The target is the glycerol operon regulatory protein from Bacillales.

Target sequence: MDHLPAKEQATDRNTVRAVERALDILLCFGTDRDLGLTEISSRVSLHKSTVHRLLASLEAKGFVERHQQSDRYRLGWGVLELASQMFQSDDLVSRVLPEMTALRDSIGETISLYVRSGIERIRIQAIEGVHPVRRVANIGKRFPLYVGASGKVLLAFSSDNVLEELRTLGAFPEELDISELKLQCDHIRQVGYAVSIEEREVGAAAVAAPIFDRQHKCIAALSVSGPVDRYTPSEVIHFAKSCMDTSEAISRYLGL

Starting binder sequence: SLEDELEAQGFDISSEKDVKKFVKKQFKENKKLKKRMEKKFGKGKMDWQKVFIYMILYPHVRQ

The two are predicted to dock like this:
Amino acid sequence: MDHLPAKEQATDRNTVRAVERALDILLCFGTDRDLGLTEISSRVSLHKSTVHRLLASLEAKGFVERHQQSDRYRLGWGVLELASQMFQSDDLVSRVLPEMTALRDSIGETISLYVRSGIERIRIQAIEGVHPVRRVANIGKRFPLYVGASGKVLLAFSSDNVLEELRTLGAFPEELDISELKLQCDHIRQVGYAVSIEEREVGAAAVAAPIFDRQHKCIAALSVSGPVDRYTPSEVIHFAKSCMDTSEAISRYLGL
Amino acid sequence: SLEDELEAQGFDISSEKDVKKFVKKQFKENKKLKKRMEKKFGKGKMDWQKVFIYMILYPHVRQ
Repeated sequence: MDHLPAKEQATDRNTVRAVERALDILLCFGTDRDLGLTEISSRVSLHKSTVHRLLASLEAKGFVERHQQSDRYRLGWGVLELASQMFQSDDLVSRVLPEMTALRDSIGETISLYVRSGIERIRIQAIEGVHPVRRVANIGKRFPLYVGASGKVLLAFSSDNVLEELRTLGAFPEELDISELKLQCDHIRQVGYAVSIEEREVGAAAVAAPIFDRQHKCIAALSVSGPVDRYTPSEVIHFAKSCMDTSEAISRYLGL
Repeated sequence: SLEDELEAQGFDISSEKDVKKFVKKQFKENKKLKKRMEKKFGKGKMDWQKVFIYMILYPHVRQ
């Protein structure tokens, strides 16, 4: 299942072209484990010689590795080194994990933590539910903000400019009713949670609530998800209350 | 709230039959709502629990 293609033209105002190009090359590995020079050159629309030089720089810093006696590359251990700093004991994930675990133990459903990254969201932690049939949630996966419970929470509680940015970039599917989405966000702000029934995936349901920092900025969304069959009206209300109570407890803790 | 409305009318939110009855009553009282939900979920075999949940989440569909 593929994401909407992204265009980067809006980010060129005050940037270094060579850095942008190197990062674009690195981002090619977000969808493929192993890529050849020709494949990369085609994807980033740069001559092979330019790509080869940029790959050499990335390799020198440990961000890519070249297969012996070939033109194929993969991510290097330098990427893992950087990523490991995101999971230190004082970071958001480490501070929230006990509450996520307690919630999963209480209600049995998969619990996920999402943060906003530009006009998308990223799942940065997940604790699988206890049932044999459950949502399996890979960390690092990106999703649009306009679909799904956690996306709409992040959209509703972010600055006003995010929805306008989506509109300006044309990053919506043609069939998306933007006026309807605004009304949904208004309601989510009023009640403090969102629910999604089969919006992203048939057979899946989710509930989400916002997490706020000391300055009352929404920095994450806590999500409860599972197969739709377990999300009856009474269970949705129960899961929503549990999710909101937990996200409020987390927010209060972070505000210390 | 919609669940409070349902319970005030003597319906049990845990009962699939009662949720169905309540939603059908809402459709009878509001044809615009009925049309919107039929467009969203289809006219045929309708999942009344999903319709109810949608109505909780997006109360503007009843206007």

The structures and binding effects described here may be plausible, but all are computed rather than measured.

Which direction does predicted binding move with histidine in place of the binder's Gln49?

Result: Downward, so the starting design remains the baseline. Gln49 sits in the binder's fourth helix and rests against Thr232 and Pro233 of the target. With histidine, the complex cannot be modelled reliably, leaving no new contacts to inspect. A rigid ring may fit this spot less well than an amide does.

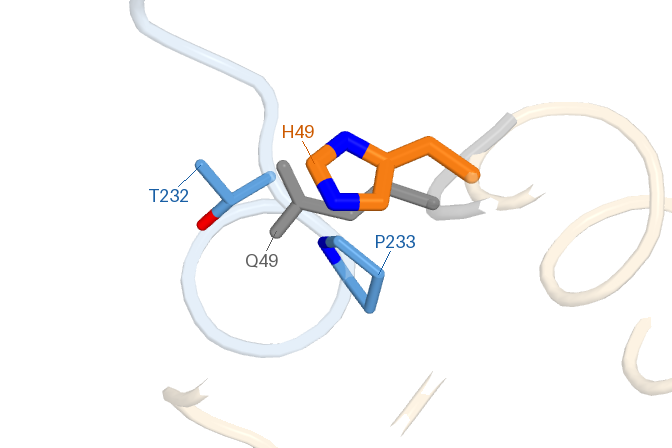
Histidine in place of Gln49 beside target Thr232 and Pro233, with the old side chain gray, the new one orange and target residues blue. Throughout, dashed lines are the polar contacts of just the one model drawn; the text counts only contacts that most of the models share.

Should methionine in place of the binder's Gln49 go into the affinity-maturation round?

Result: No; it is predicted to undermine binding. This mutant also lacks a trustworthy placement on the target. Methionine is flexible and close to glutamine in length, which suggests that the polar amide matters beside target Thr232 and Pro233, although no hydrogen bond is seen there.

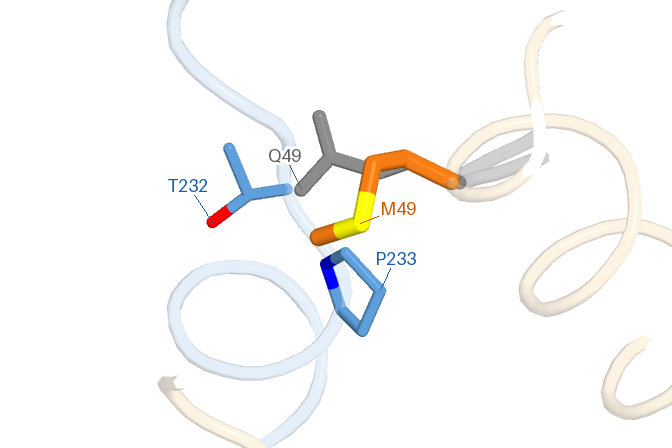
Methionine in place of Gln49, with target Thr232 and Pro233.

Assume the binder has asparagine in place of Tyr58. Is binding to the target predicted to drop?

Result: No, it is predicted to rise sharply, and this mutant becomes the baseline. In the loop after the fourth helix, Tyr58 simply leans on the target's Gln184, whereas asparagine forms a hydrogen bond with it. A small amide is plausibly a better partner for that polar side chain than a bulky ring. Elsewhere, binder Ile13 gains contact with target Ser234, while the backbone of binder Leu57 loses its hydrogen bond to target His187.

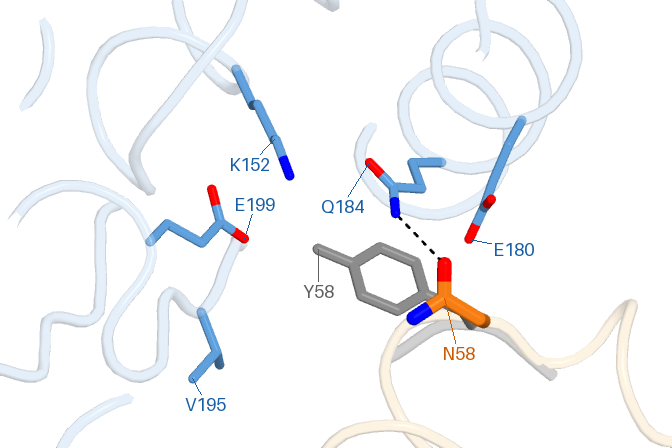
Asparagine in place of Tyr58, with target residues including Glu180, Gln184 and Val195.

Can you explain how leucine in place of the binder's Ser14 changes predicted binding?

Result: It erodes predicted binding severely. Ser14 lies in a loop and only grazes the target's Ser234, yet the mutant has no dependable bound structure. So faint a contact does not explain the loss; perhaps the loop needs a small or polar residue to hold its shape.

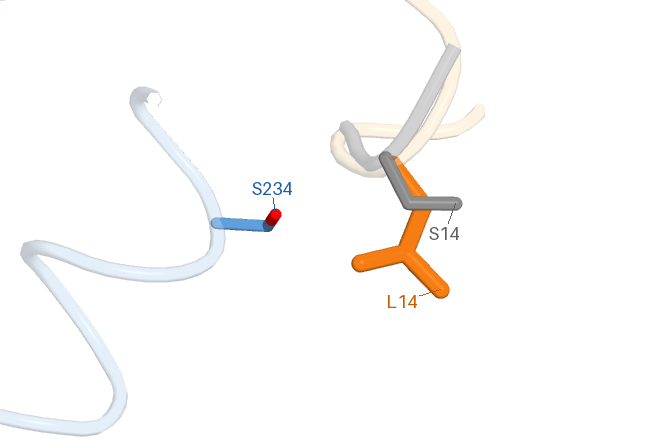
Leucine in place of Ser14, near target Ser234.

Would ordering a mutant with glutamine in place of Ile13, tyrosine in place of Lys50 and glutamate in place of Tyr54 be expected to give me a better binder?

Result: No, a far worse one is predicted, with no reliable docking. In the baseline, the binder's loop residue Ile13 touches target Pro233 and Ser234. On the binder's fourth helix, Lys50 lies against target Ile197 and forms a salt bridge with target Glu198, while Tyr54 hydrogen-bonds to target Glu180. Removing a positive charge and adding a negative one near these glutamates is probably unfavorable, but the three effects cannot be separated here.

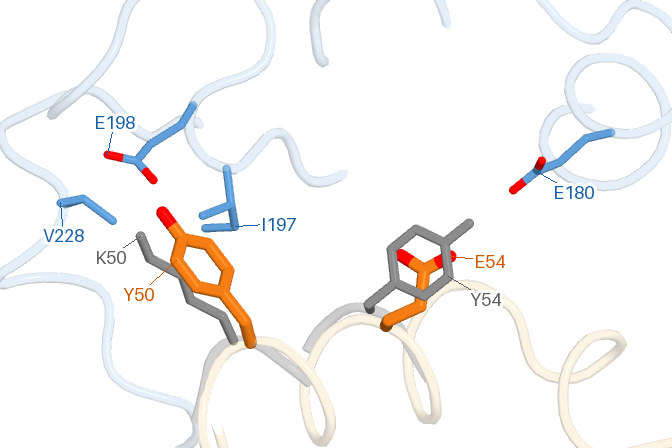
Tyrosine in place of Lys50 and glutamate in place of Tyr54, overlaid on the baseline's pose with target Glu180, Ile197, Glu198 and Val228.

Which way does computed binding move with isoleucine in place of the binder's His60?

Result: Steeply downward. His60, in the loop near the end of the binder, rests on the target's Leu183. Isoleucine might seem a natural partner for leucine, but the mutant's position on the target becomes uncertain. Histidine's flat, polar ring may better suit a site that also has target Glu180 nearby.

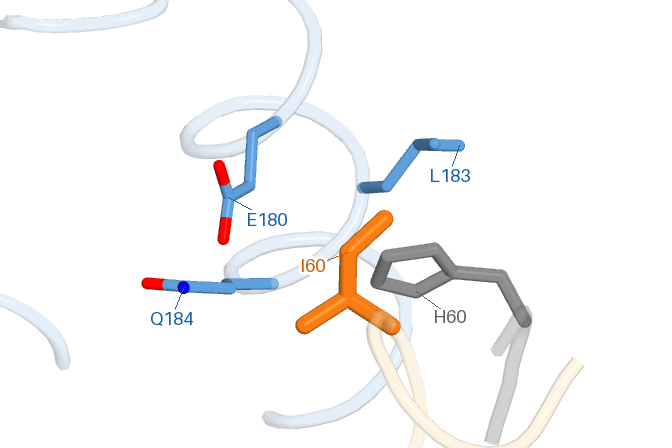
Isoleucine in place of His60, with target Glu180, Leu183 and Gln184.

Should a binder with phenylalanine in place of Ile53, histidine in place of Pro59 and valine in place of His60 go into affinity maturation?

Result: No; the combination is predicted to undermine binding badly. Ile53 in the fourth helix normally meets target Ile197 and Pro233, while Pro59 and His60 in the following loop meet target His187 and Leu183, respectively. No credible complex emerges for the mutant. Crowding by phenylalanine, a looser loop without proline and another branched side chain at position 60 could each contribute.

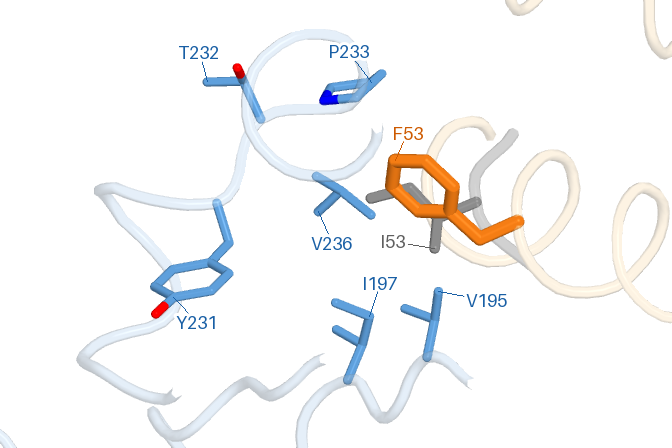
Phenylalanine in place of Ile53, among target residues including Val195, Ile197, Pro233 and Val236.

Suppose the binder carries glutamine in place of Leu57. Is binding predicted to fall?

Result: No, a large rise is predicted, and Gln57 joins Asn58 in the baseline. From the fourth helix, leucine touches the target's Val195. Glutamine keeps that contact, reaches target Ala194 and hydrogen-bonds to the backbone of Val195; binder Ile53 now meets Val195 too. A longer, unbranched side chain seems to fit this target strand better, with the hydrogen bond a possible extra benefit.

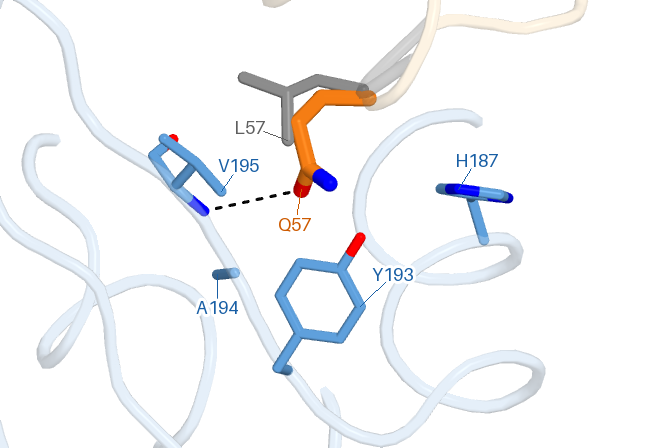
Glutamine in place of Leu57, with target His187, Tyr193, Ala194 and Val195.

How does serine in place of the binder's Ile53 change modelled binding?

Result: It greatly weakens modelled binding. Ile53 extends from the fourth helix into a hydrophobic patch made of the target's Val195, Ile197, Pro233 and Val236. Serine only brushes Ile197 and Pro233, and binder Val19 also loses touch with Pro233. A small polar group probably leaves this greasy surface poorly covered.

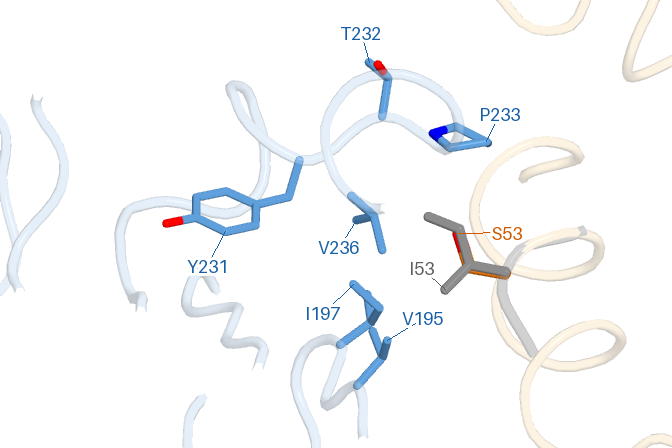
Serine in place of Ile53, among target residues including Val195, Ile197, Pro233 and Val236.

Would ordering valine in place of the binder's Ile13 give me better predicted binding than I have now?

Result: No, an equivalent binder is predicted, so the baseline keeps Ile13. Valine preserves this loop's contacts with target Pro233 and Ser234 and adds one with target Ile237. Both side chains are branched and hydrophobic, which may be why they serve about equally well.

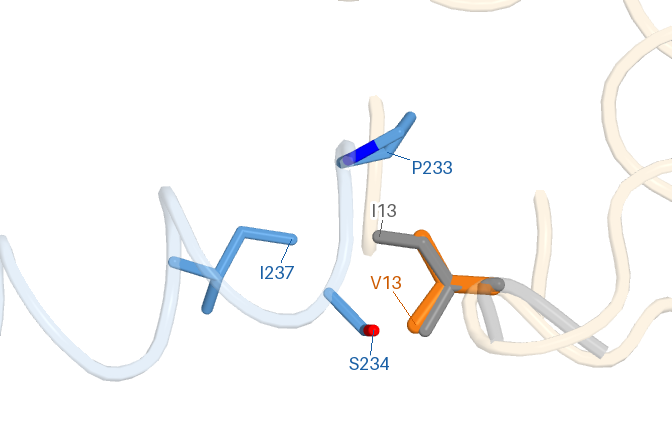
Valine in place of Ile13, with target Pro233, Ser234 and Ile237.

In which direction is binding expected to move with phenylalanine in place of the binder's Gln57?

Result: Downward. The ring lies against the target's Tyr193, Val195 and Val236, but gives up glutamine's contact with Ala194 and its hydrogen bond to the Val195 backbone. Binder Ile53 also parts from Val195 and Val236. The bulky ring appears to make its own contacts at the expense of the surrounding fit.

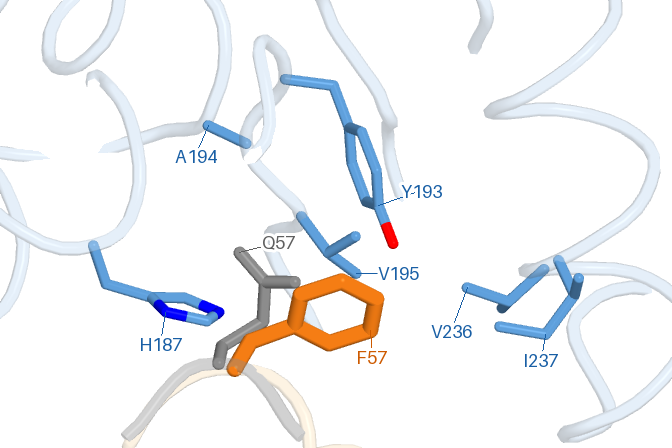
Phenylalanine in place of Gln57, with target residues including Tyr193, Ala194, Val195 and Val236.

Does glutamine in place of the binder's Ile13 belong in the affinity-maturation round?

Result: No; it is predicted to weaken binding. Where isoleucine sits against target Pro233 and Ser234, glutamine only skims them and Ile237. Other losses follow: binder Val19 leaves target Pro233, binder Ile53 leaves target Val236, and binder Gln57 loses its hydrogen bond to target Val195. A compact hydrophobic residue in this loop may help seat the rest of the interface.

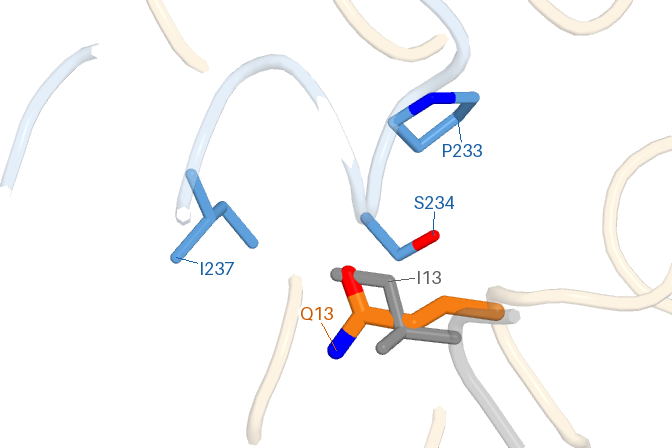
Glutamine in place of Ile13, with target Pro233, Ser234 and Ile237.

Assume the binder receives serine in place of Gln49, asparagine in place of Tyr54 and threonine in place of Ile56. Is binding predicted to drop?

Result: Yes, it is predicted to drop a long way. All three sit in the fourth helix. In the baseline, Gln49 meets target Thr232 and Pro233, Tyr54 lightly contacts target Glu180 and Gln184, and the Ile56 backbone hydrogen-bonds to target His187. The mutant cannot be placed with any certainty. Shrinking three side chains together may remove too much surface or destabilize the helix, but no single edit can be blamed.

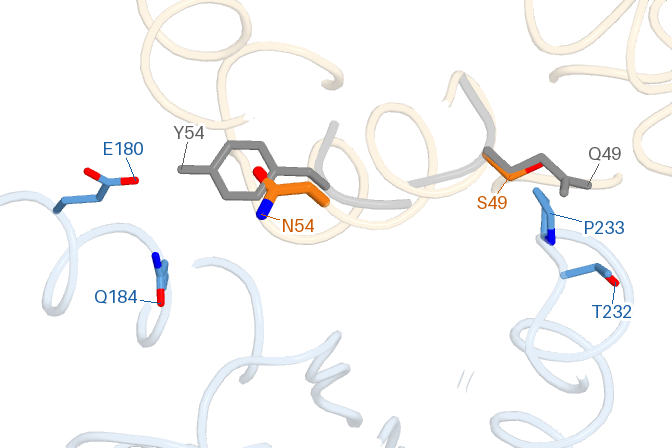
Serine in place of Gln49 and asparagine in place of Tyr54, with target Glu180, Gln184, Thr232 and Pro233.

Briefly, what does glutamine in place of the binder's Ile56 do to predicted binding?

Result: It leaves predicted binding about as it is, and the baseline stands. The hydrogen bond to target His187 survives, as is reasonable for one made through the binder's backbone. Binder Ile53 loses contact with target Val195 and Val236, and binder Gln57 loses its hydrogen bond to Val195, which suggests that these particular interactions are not essential.

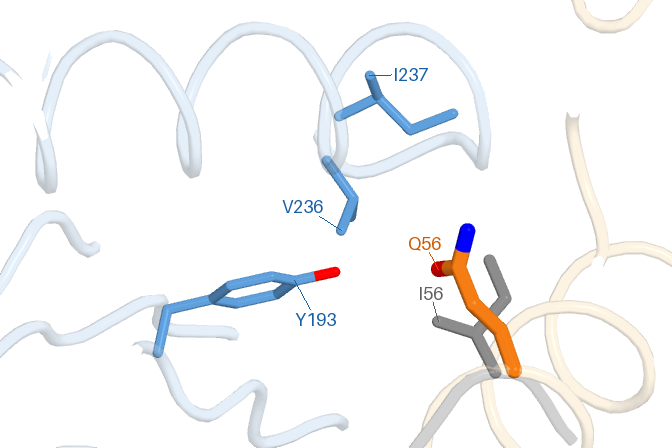
Glutamine in place of Ile56, with target Tyr193, Val236 and Ile237.

Would ordering a mutant with valine in place of Ile13, methionine in place of Ile56 and methionine in place of Gln57 be expected to give me a better binder?

Result: Yes, a better binder is predicted, and all three edits enter the baseline. Met56 keeps the backbone hydrogen bond to target His187 and reaches target Ile237. Met57 lacks glutamine's hydrogen bond but lies along the target's His187, Tyr193, Ala194 and Val195. Val13 holds on to target Ser234 but not Pro233, and binder Ile53 loses target Val236. Since valine alone makes little difference, the flexible, hydrophobic methionines are plausible contributors, though neither is tested by itself.

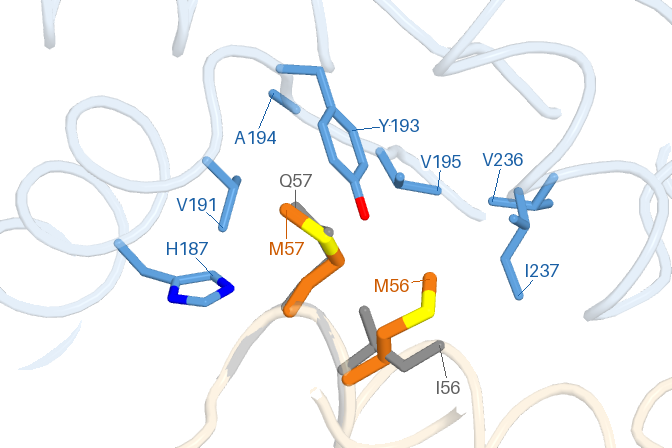
Methionine in place of both Ile56 and Gln57, with target residues including His187, Tyr193, Ala194, Val195 and Ile237.

Where does predicted binding move with asparagine in place of the binder's Gln49?

Result: Nowhere; it stays roughly flat, and the baseline retains Gln49. The shorter side chain still meets target Pro233 but no longer reaches Thr232. Given the predicted losses with histidine and methionine on an earlier baseline, keeping an amide may matter more here than keeping the length.

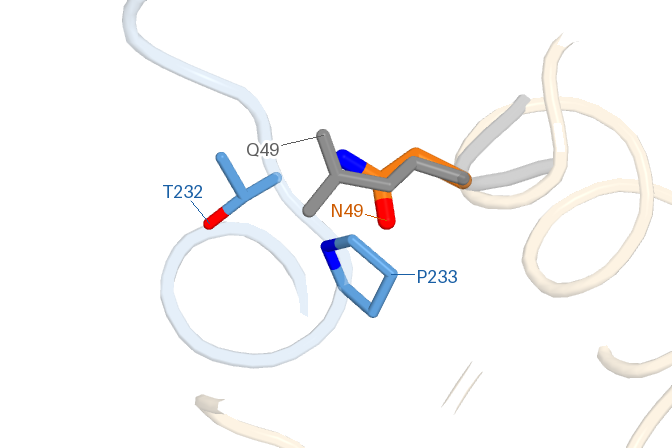
Asparagine in place of Gln49, with target Thr232 and Pro233.

Should isoleucine in place of the binder's Val19 go into the affinity-maturation round?

Result: It is optional; predicted binding seems unaffected, and the edit is not carried forward. From the binder's second helix, either side chain rests on target Pro233, so the extra carbon apparently adds little.

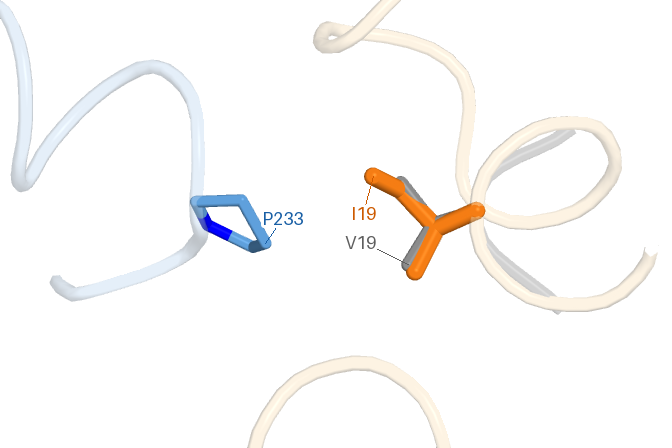
Isoleucine in place of Val19, beside target Pro233.

The best design overall has valine in place of Ile13, methionine in place of both Ile56 and Leu57, and asparagine in place of Tyr58. It is predicted to bind far better than the starting design, and its interface is modelled with confidence.

Final binder sequence: SLEDELEAQGFDVSSEKDVKKFVKKQFKENKKLKKRMEKKFGKGKMDWQKVFIYMMMNPHVRQ

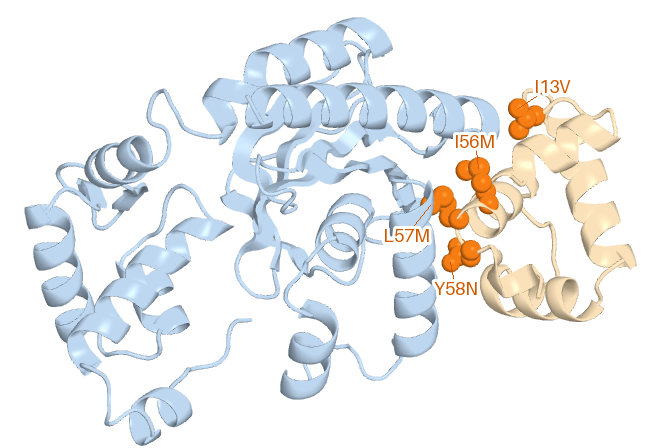
The whole final complex, with the target pale blue, the binder pale orange and the side chains that differ from the start as orange spheres.

Against this target, the predictions favor a binder whose fourth helix covers the hydrophobic surface around target Val195, Ile197 and Pro233. Isoleucine suits binder position 53, with binder Phe52 and a valine or isoleucine at 19 also resting on Pro233. Position 57 does best with a long, unbranched side chain, glutamine or methionine, that reaches target Ala194. Position 56 bonds to target His187 through its backbone and tolerates several side chains, with methionine also reaching target Ile237. Position 13 favors isoleucine or valine.

Around that center, the predictions favor polar partners on the binder: an amide at 49, asparagine at 58 for target Gln184, and histidine at 60, which in the final model touches target Leu183 and hydrogen-bonds to target Glu180. The best design also keeps binder Lys50 paired with target Glu198 and binder Pro59 against target His187, though neither is edited alone. The predictions argue against glutamine at binder position 13, leucine at 14, histidine or methionine at 49, serine at 53, phenylalanine at 57 and isoleucine at 60, and against returning to leucine at 57 or tyrosine at 58.